# A minibinder against mannosyl-3-phosphoglycerate phosphatase

The target was mannosyl-3-phosphoglycerate phosphatase from *Vibrio*, possibly a single domain of it. Its site comprised two short stretches of strand, their adjoining loops and parts of neighbouring helices.

Target sequence: MLNRNQLPIIFTDLDGTLLDHDDYSAKPVEGLLKELKQAQIDVIPNTSKTFAELIELRTKLGLTCSFVIENGAAVYFPMSSFPEQPRDCVAKGEYWVKYFSLPRPHWQALLEKASLDFNGLFRAFYQMTTSELCKLTGLTYDNAMKANQRECGEPVYWLGDDVQKVAFIQHLEKQGAQVLQGGRFLHISDHNDKGQAMLWLLEQYQIDMPNQSMVSIALGDSQNDVAMLERAGIAVRIASKHHDKPILERTEGVIDSQAFGPRGWDQEIRALLSNHLLHSS

Starting binder, 64 residues: DDDFSPFDEDIKEAVEAFMKRRIGDEGYEAFRAQFTEEEFQAILRNHFRSRFGPDWRDKLRALR

Structure prediction before any mutation:
């Protein structure tokens, strides 16, 4: 249970954490999200999703604060809350954007050069029609379109053999890329992570409110959440029906939910923030 | 101030050389053309500071 004088700032993964893993419902947390908004407690999505995938969901959930997309590659924060342009941020619509990754055009150019040595051995998302992407991924047309509206990194479909794949990955890694495998898909990205993005945004909160005692709370269910879970003031591992909780090196400040997904999210946040929520109405 | 100063000509040359080694001349020109000077420098400074730390200018020059 947190002290009422500390301002909690909540960073959360979405799929399998705030949203149900199977049907993507946020129903169990809808009431709590309204209470948190009334208490002026920010809930910041920190997600693998693209901007296009996130923006409608953010509106549906009533979230109006900052958000982190593409596994920490970019931090979006509203100009209405931060009227002065922060250093090394760019303007994009109604947001300031902090990039922790070289943007997608860089990765496209890197892959074009790589094709000289790996011709015909891969196809990148930027080379595909939405229909082709649907066929390869099993996504709906709309979801494939949103997943392909990327700002950073580039997914590729691998067409070669395993020996050639190892050589391709090694080539890209020597050029400064991170490469993550998922079946026949390889994700080419910078070395951004959710923890780096979270820490930077927390720094902006402290600059904005220099006399406010703050505590960060991170919630996640899987391996790509480890960077933010290790670095937050409080880490909440959300139980999953589909995999074990992520392994952390920290031994203190870790809470494990009993319930899955959004039910676990609801229960653990209500327990932590009972003092903050008693007067929200 | 030094961390956020505009790139001097020496750093501009080092950035160009670094990028061209990774993505080639045509790749660099295509990438560079998509951003204003302000955007380009912000993005590249973030990348190099993250990769090389506070001494990124000296480390970048040494790679040239």
């Amino acid at each position: 249970m947190l002290n009422r004088n500390q301002l909690p700032i909540i960073f959360t993964d979405l799929d399998g954490t705030l949203l149900d893993h199977d049907d993507y419902s946020a129903k169990p947390v809808e009431g709590l999200l309204k209470e948190l908004k009334q208490a002026q407690i920010d809930v910041i999505p920190n997600t693998s999703k693209t901007f296009a995938e996130l923006i409608e969901l953010r509106t549906k959930l009533g979230l109006t604060c900052s958000f982190v997309i593409e596994n920490g590659a970019a931090v979006y924060f509203p100009m209405s809350s931060f009227p002065e342009q922060p250093r090394d941020c760019v303007a994009k619509g109604e947001y300031w954007v902090k990039y922790f990754s070289l943007p997608r055009p860089h990765w496209q150019a890197l892959l074009e050069k790589a094709s000289l040595d790996f011709n015909g051995l891969f196809r990148a998302f930027y080379q595909m029609t939405t229909s082709e992407l649907c066929k390869l991924t099993g996504l709906t047309y709309d979801n494939a379109m949103k997943a392909n509206q990327r700002e950073c990194g580039e997914p590729v479909y691998w067409l070669g053999d395993d020996v050639q794949k190892v050589a391709f990955i090694q080539h890209l890694e020597k050029q400064g890329a991170q490469v993550l495998q998922g079946g026949r898909f390889l994700h080419i990205s910078d070395h951004n992570d959710k923890g780096q993005a979270m820490l930077w945004l927390l720094e902006q909160y402290q600059i904005d409110m220099p006399n406010q005692s703050m505590v960060s709370i991170a919630l996640g269910d899987s391996q790509n959440d480890v960077a933010m879970l290790e670095r937050a003031g409080i880490a909440v591992r959300i139980a999953s029906k589909h995999h074990d909780k992520p392994i952390l090196e920290r031994t203190e400040g870790v809470i494990d939910s009993q319930a899955f997904g959004p039910r676990g999210w609801d229960q653990e946040i209500r327990a932590l923030l009972s003092n903050h929520l008693l007067h929200s109405s | 101030d030094d961390d956020f100063s505009p790139f001097d000509e020496d750093i501009k040359e080092a950035v160009e050389a670094f990028m061209k080694r990774r993505i080639g001349d045509e790749g660099y020109e295509a990438f560079r053309a998509q951003f204003t000077e302000e955007e380009f420098q912000a993005i590249l400074r973030n990348h190099f500071r993250s990769r090389f730390g506070p001494d990124w200018r000296d480390k970048l020059r040494a790679l040239r």

Every structure and outcome described here was computed, and none was measured in an experiment. Each variant was made from the running best and compared with it, and all changes were to the binder.

## The helical and strand faces

Phe4Asp/Arg22Tyr/Phe31Met scored above the starting design and became the running best. Asp4 formed a salt bridge with the target's Arg87, though it also lay near the like-charged Asp88. In the binder's first helix, Tyr22 still rested against the target's Gln175 but lacked the arginine's hydrogen bond to that residue's backbone. In the second helix, Met31 kept the target's Pro103 and His106 and let go of Pro105. The new charge pair or the flexible methionine may have helped, but neither was tested alone.

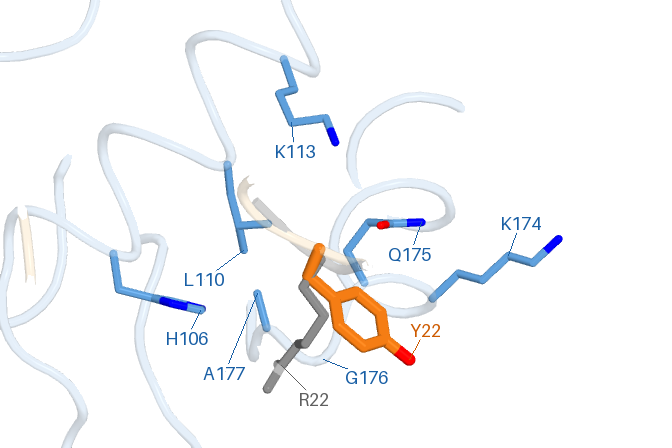
Arg22Tyr near the target's Lys113, Lys174 and Gln175, with the old side chain gray, the new one orange and target residues blue. Only one of the repeated predictions is pictured each time, with dashes for its possible hydrogen bonds; the text counts only contacts that most of the models share.

Glu39Gln/Ser50Gln, both in the third helix, also scored above the running best and was carried forward. Gln39 stayed against the target's Val90 and added a hydrogen bond to the backbone of Ala91. Gln50 preserved the serine's hydrogen bond to the target's Gln196 while reaching the backbone of Phe100. Glutamine's length and hydrogen-bonding amide plausibly suited these exposed backbone groups, although the two contributions could not be separated.

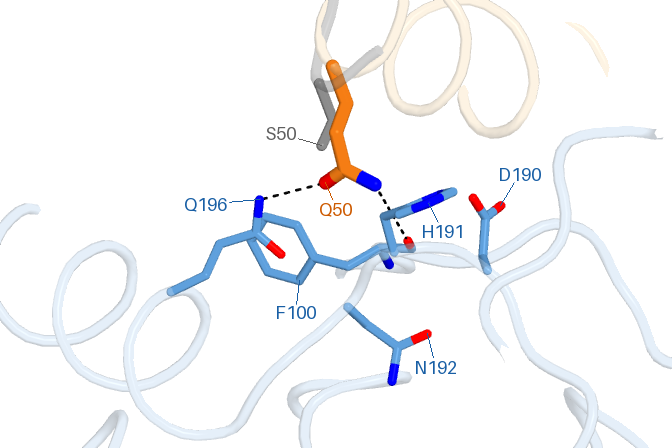
Ser50Gln beside the target's Phe100, Asp190 and Gln196.

Ile23Phe/Ala30Gln/Ile43Leu scored far below the running best and was discarded. The binder shifted on the target. Phe23 retained the target's His106 and Ala109 but lost Leu110, while Leu43 kept Tyr99 and traded Leu102 for Phe100 and Ser101. Gln30 found no lasting partner where alanine had grazed the target's Pro105. Both isoleucines had been replaced by hydrophobic residues, which suggested that shape mattered as well as hydrophobicity.

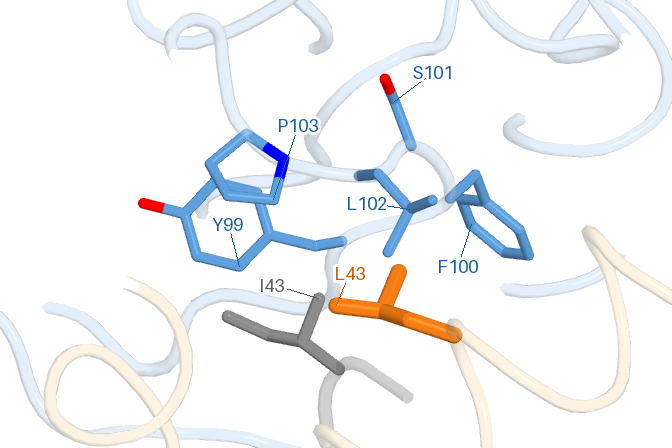
Ile43Leu along the target's Tyr99 to Pro103.

On its own, Arg21Ala scored below the running best and was dropped. The arginine, in the first helix, had only brushed the target's Lys113, and the alanine made a backbone hydrogen bond to it. These contacts did not explain the decline.

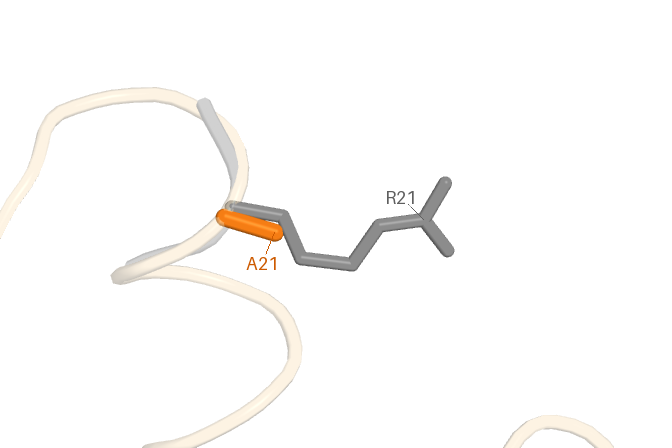
Arg21Ala, with no target residue near enough to be drawn.

## Beside the target's Lys98

With Asn46Tyr, the design scored below the running best, so asparagine stayed. From the third helix, Asn46 had hydrogen-bonded to the target's Lys98 and to the backbones of Asp88 and Tyr99. Tyrosine gave up those bonds, lying against Lys98 and Phe100 and bonding to Gln196 instead. Elsewhere, the binder's His47 lost its bond to the target's Asp190, and Tyr22 left Gln175. The large ring may have disturbed the surrounding fit.

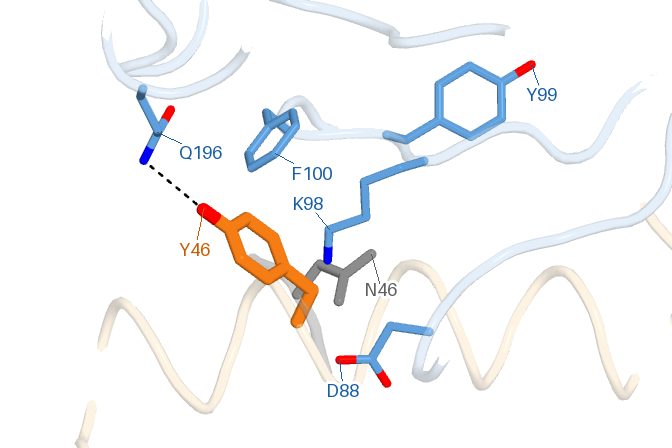
Asn46Tyr among the target's Asp88, Lys98, Phe100 and Gln196.

Asn46Thr scored above the running best and replaced it. Threonine also gave up the backbone bonds, showing that they were dispensable, but it kept the hydrogen bond to the target's Lys98 and nestled against both Lys98 and Phe100. The binder's Met31 gained the target's Leu102, while Gln39 lost its bond to Ala91. A compact side chain offering both a hydroxyl and a methyl group appeared to suit this partly polar, partly aromatic spot.

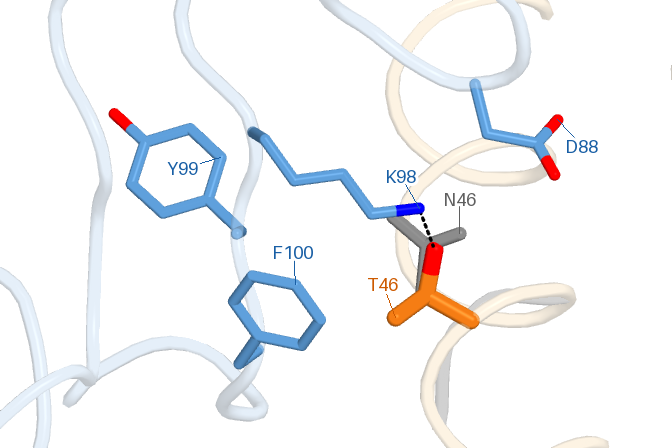
Asn46Thr next to the target's Lys98, Tyr99 and Phe100.

## Around the target's Phe100 to Pro103 loop

Met19Gly/Ile43Lys scored far below the running best and was rejected. No reliable binding arrangement was predicted, so no new contacts could be described. Met19 had touched the target's Leu102, and Ile43 had covered Tyr99 and Leu102. Glycine removes a side chain and tends to loosen a helix, while lysine brings charge to a nonpolar patch, and either could have been responsible.

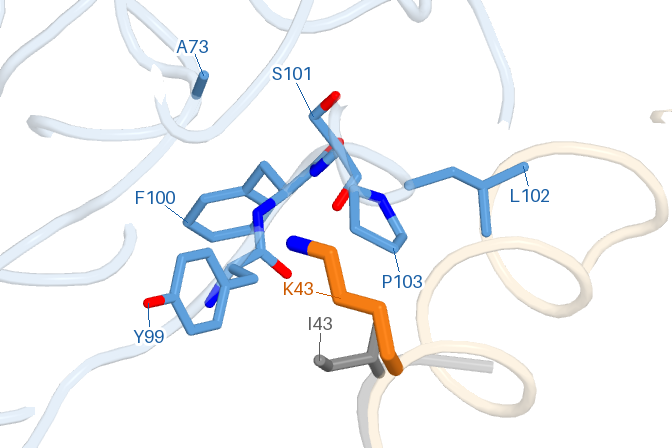
Ile43Lys laid onto the earlier design's pose, near the target's Tyr99, Phe100 and Leu102.

Tyr22Leu/Arg51Asn scored about level with the running best and was not adopted. Leu22 maintained contact with the target's Gln175 and added a backbone hydrogen bond to Lys113. Asn51 bonded to the target's Asp190 and His191, where arginine had only skimmed Gly176. The extra bonds brought no net gain, perhaps because polar groups must shed water to form them.

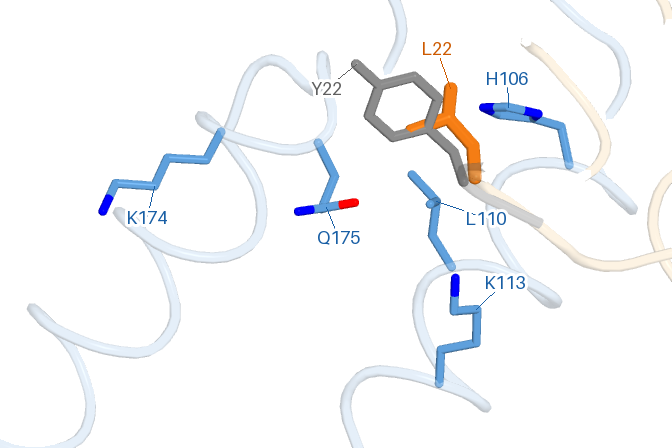
Tyr22Leu near the target's Leu110, Lys113 and Gln175.

Phe35Val/Gln39Glu likewise scored on a par with the running best, which stood. Val35, in the loop before the third helix, touched the target's Pro103 as phenylalanine had, and Glu39 remained on Val90. With both contacts preserved, neither the ring nor the neutral amide seemed essential. This hinted that Ser50Gln had been the more useful half of the earlier pair.

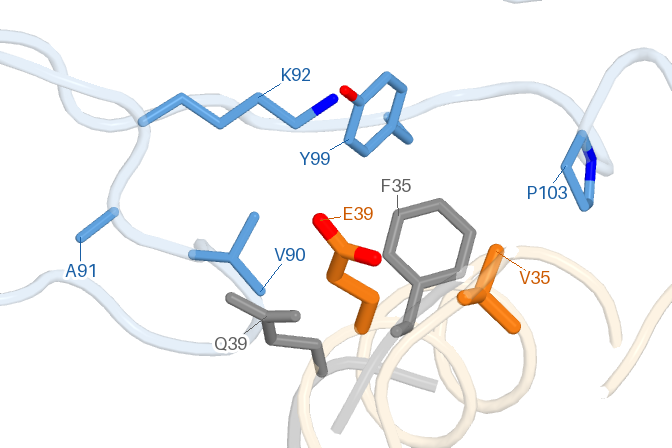
Gln39Glu and Phe35Val near the target's Val90, Tyr99 and Pro103.

For Gln50Arg, the score was essentially unchanged, and glutamine was retained. Arginine kept the hydrogen bonds to the target's Gln196 and Phe100 backbone, adding a salt bridge with Asp190 and contact with His191. The bonds shared by both long side chains probably mattered more than the charge.

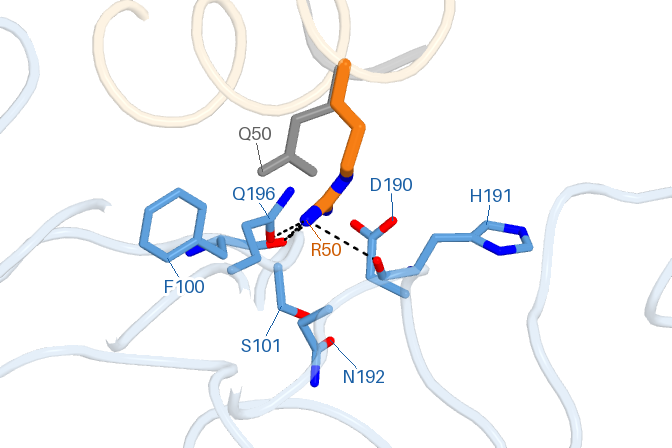
Gln50Arg among the target's Phe100, Asp190, His191 and Gln196.

Asp1Gly/Met31Phe scored far below the running best and was set aside. Position 1 had no persistent target contact in either form. Phe31 held the target's Leu102 and Pro103 but lost His106, and the binder's Met19 came away from Leu102. Position 31 was the likelier cause, although an indirect effect of the terminal change could not be excluded.

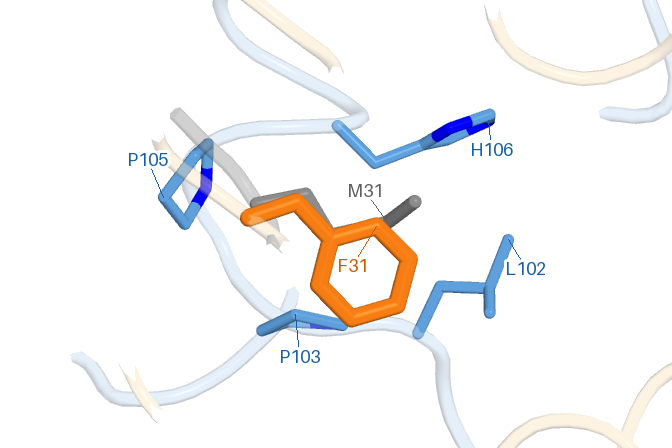
Met31Phe facing the target's Leu102, Pro103 and His106.

Pro6Asp/Met31Trp/Thr36Ser also came in far below the running best and went no further. Loop positions 6 and 36 made no steady contact before or after. Trp31 lay on the target's Pro103, Pro105 and His106 but missed Leu102, which the binder's Met19 again lost. Neither ring had spanned Leu102, Pro103 and His106 together as methionine did, suggesting that a slender, flexible chain fitted better, though neither was tried in isolation.

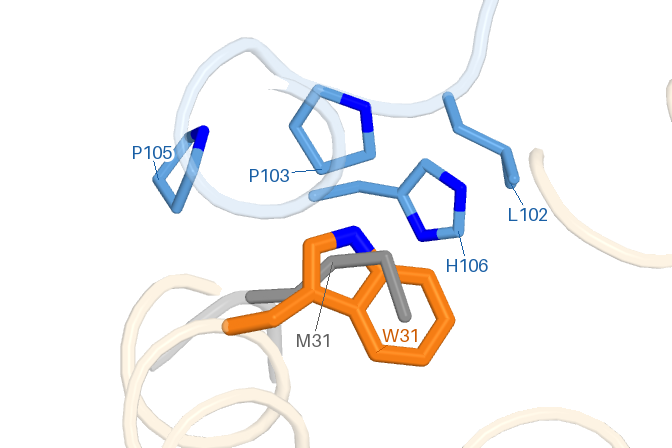
Met31Trp facing the target's Leu102, Pro103, Pro105 and His106.

## The flanks at the target's Asp88 and Gln175

Lys20Arg/Arg45Gln scored far below the running best and was not kept. Position 20 stayed clear of the target. In the third helix, Arg45 had lain against the target's Asp88 and formed a salt bridge with it, whereas Gln45 scarcely reached it. The neighbouring Thr46 also lost its packing against the target's Lys98. Removing a long, positive side chain from beside the aspartate was the most plausible cause.

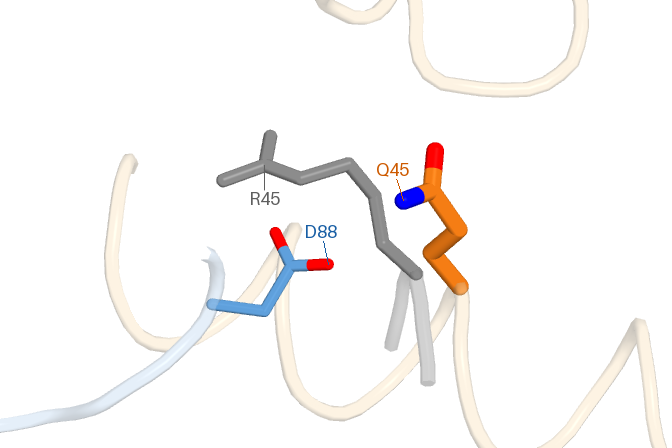
Arg45Gln beside the target's Asp88.

Tyr22Arg/Gln34Trp/Arg45Lys scored about even with the running best and did not displace it. Arg22 touched the target's His106 and Leu110 and made backbone-mediated hydrogen bonds with Lys113 and Gln175. Trp34 extended the glutamine's contact with the target's Pro105 to Pro103, Arg104 and Glu151. Lys45 stayed against Asp88 without a salt bridge. Either a nearby positive charge was enough, or the added contacts offset a loss.

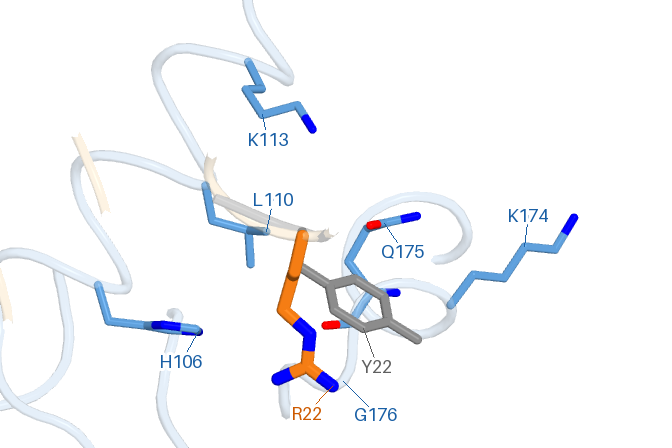
Tyr22Arg near the target's His106, Leu110, Lys113 and Gln175.

## The target's Leu102 and the adjoining helix

Ile43Lys/His47Phe scored far below the running best and was rejected. The binder adopted a different pose. Lys43 still touched the target's Leu102 but left Tyr99, bonding to the Phe100 backbone and forming a salt bridge with Asp190. His47 had combined packing on Leu102 with a hydrogen bond to Asp190, which phenylalanine's ring cannot make, and Phe47 lay on the target's His106 instead. The new polar contacts apparently could not replace the original fit.

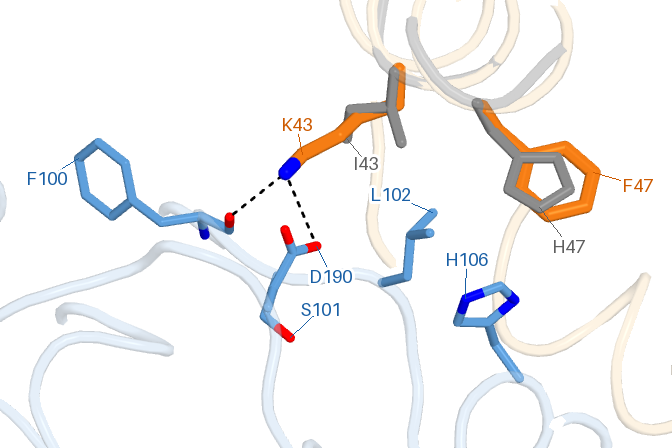
Ile43Lys and His47Phe, with the old binder laid onto the new pose, near the target's Phe100, Leu102, His106 and Asp190.

Tyr22Ala/Ile23Arg/Ala30Asn scored far below the running best and was discarded. Ala22 only grazed the target's Gln175 and nearby helix, and Asn30, like alanine, hardly met Pro105. Arg23 hydrogen-bonded to the target's His106 and kept Ala109 but, like Phe23, lost Leu110. Thinner nonpolar packing on this helix was a likely cause, though the changes were not separated.

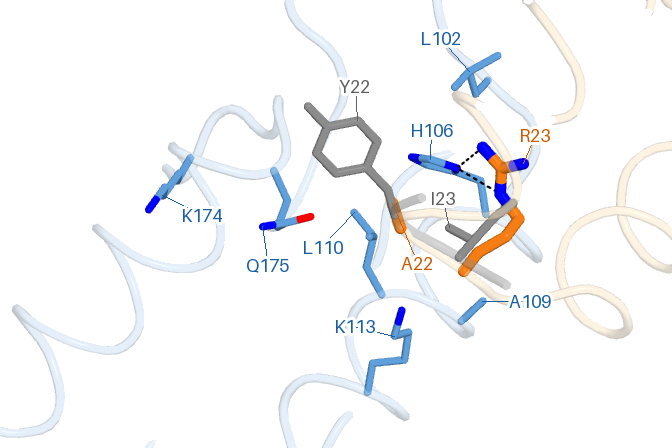
Ile23Arg and Tyr22Ala near the target's His106, Ala109, Leu110 and Gln175.

## The whole interface

The best design carried Phe4Asp/Arg22Tyr/Phe31Met/Glu39Gln/Asn46Thr/Ser50Gln. It scored far above the start, with a confidently predicted interface, although Asp4 was no longer among its main contacts.

Final binder: DDDDSPFDEDIKEAVEAFMKRYIGDEGYEAMRAQFTEEQFQAILRTHFRQRFGPDWRDKLRALR

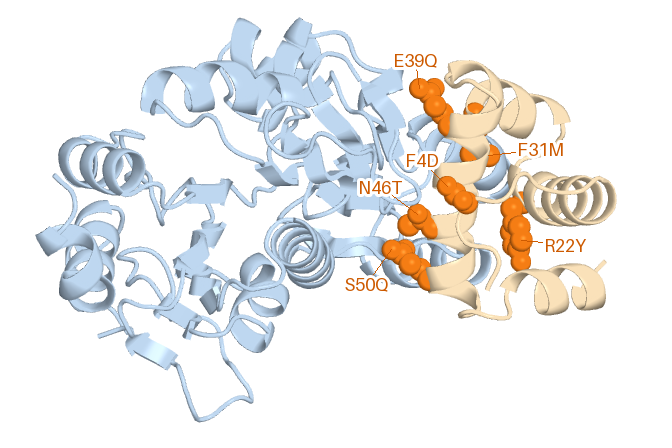
The final complex, with the target pale blue, the binder pale orange and side chains that differ from the start as orange spheres.

The predictions favored a closely fitted nonpolar centre. The binder's Ile23 covered the target's His106, Ala109 and Leu110, Met31 spanned Leu102, Pro103 and His106, and Ile43 lay on Tyr99 and Leu102, with Met19 also reaching Leu102.

Along the binder's third helix, they favored a long, positive residue at 45 beside the target's Asp88, compact threonine at 46 against Lys98 and Phe100, histidine at 47 between Leu102 and Asp190, and a long hydrogen-bond donor at 50 for Gln196 and the Phe100 backbone. Binder positions 34, 35, 39 and 51 appeared more tolerant, as did 22 among tyrosine, leucine and arginine.

The clearest changes to avoid were tyrosine at 46 and alanine at 21, each tested alone. Evidence from combined changes also argued against aromatic rings at 31, glycine at 19, glutamine at 45, phenylalanine at 47 and replacing either central isoleucine.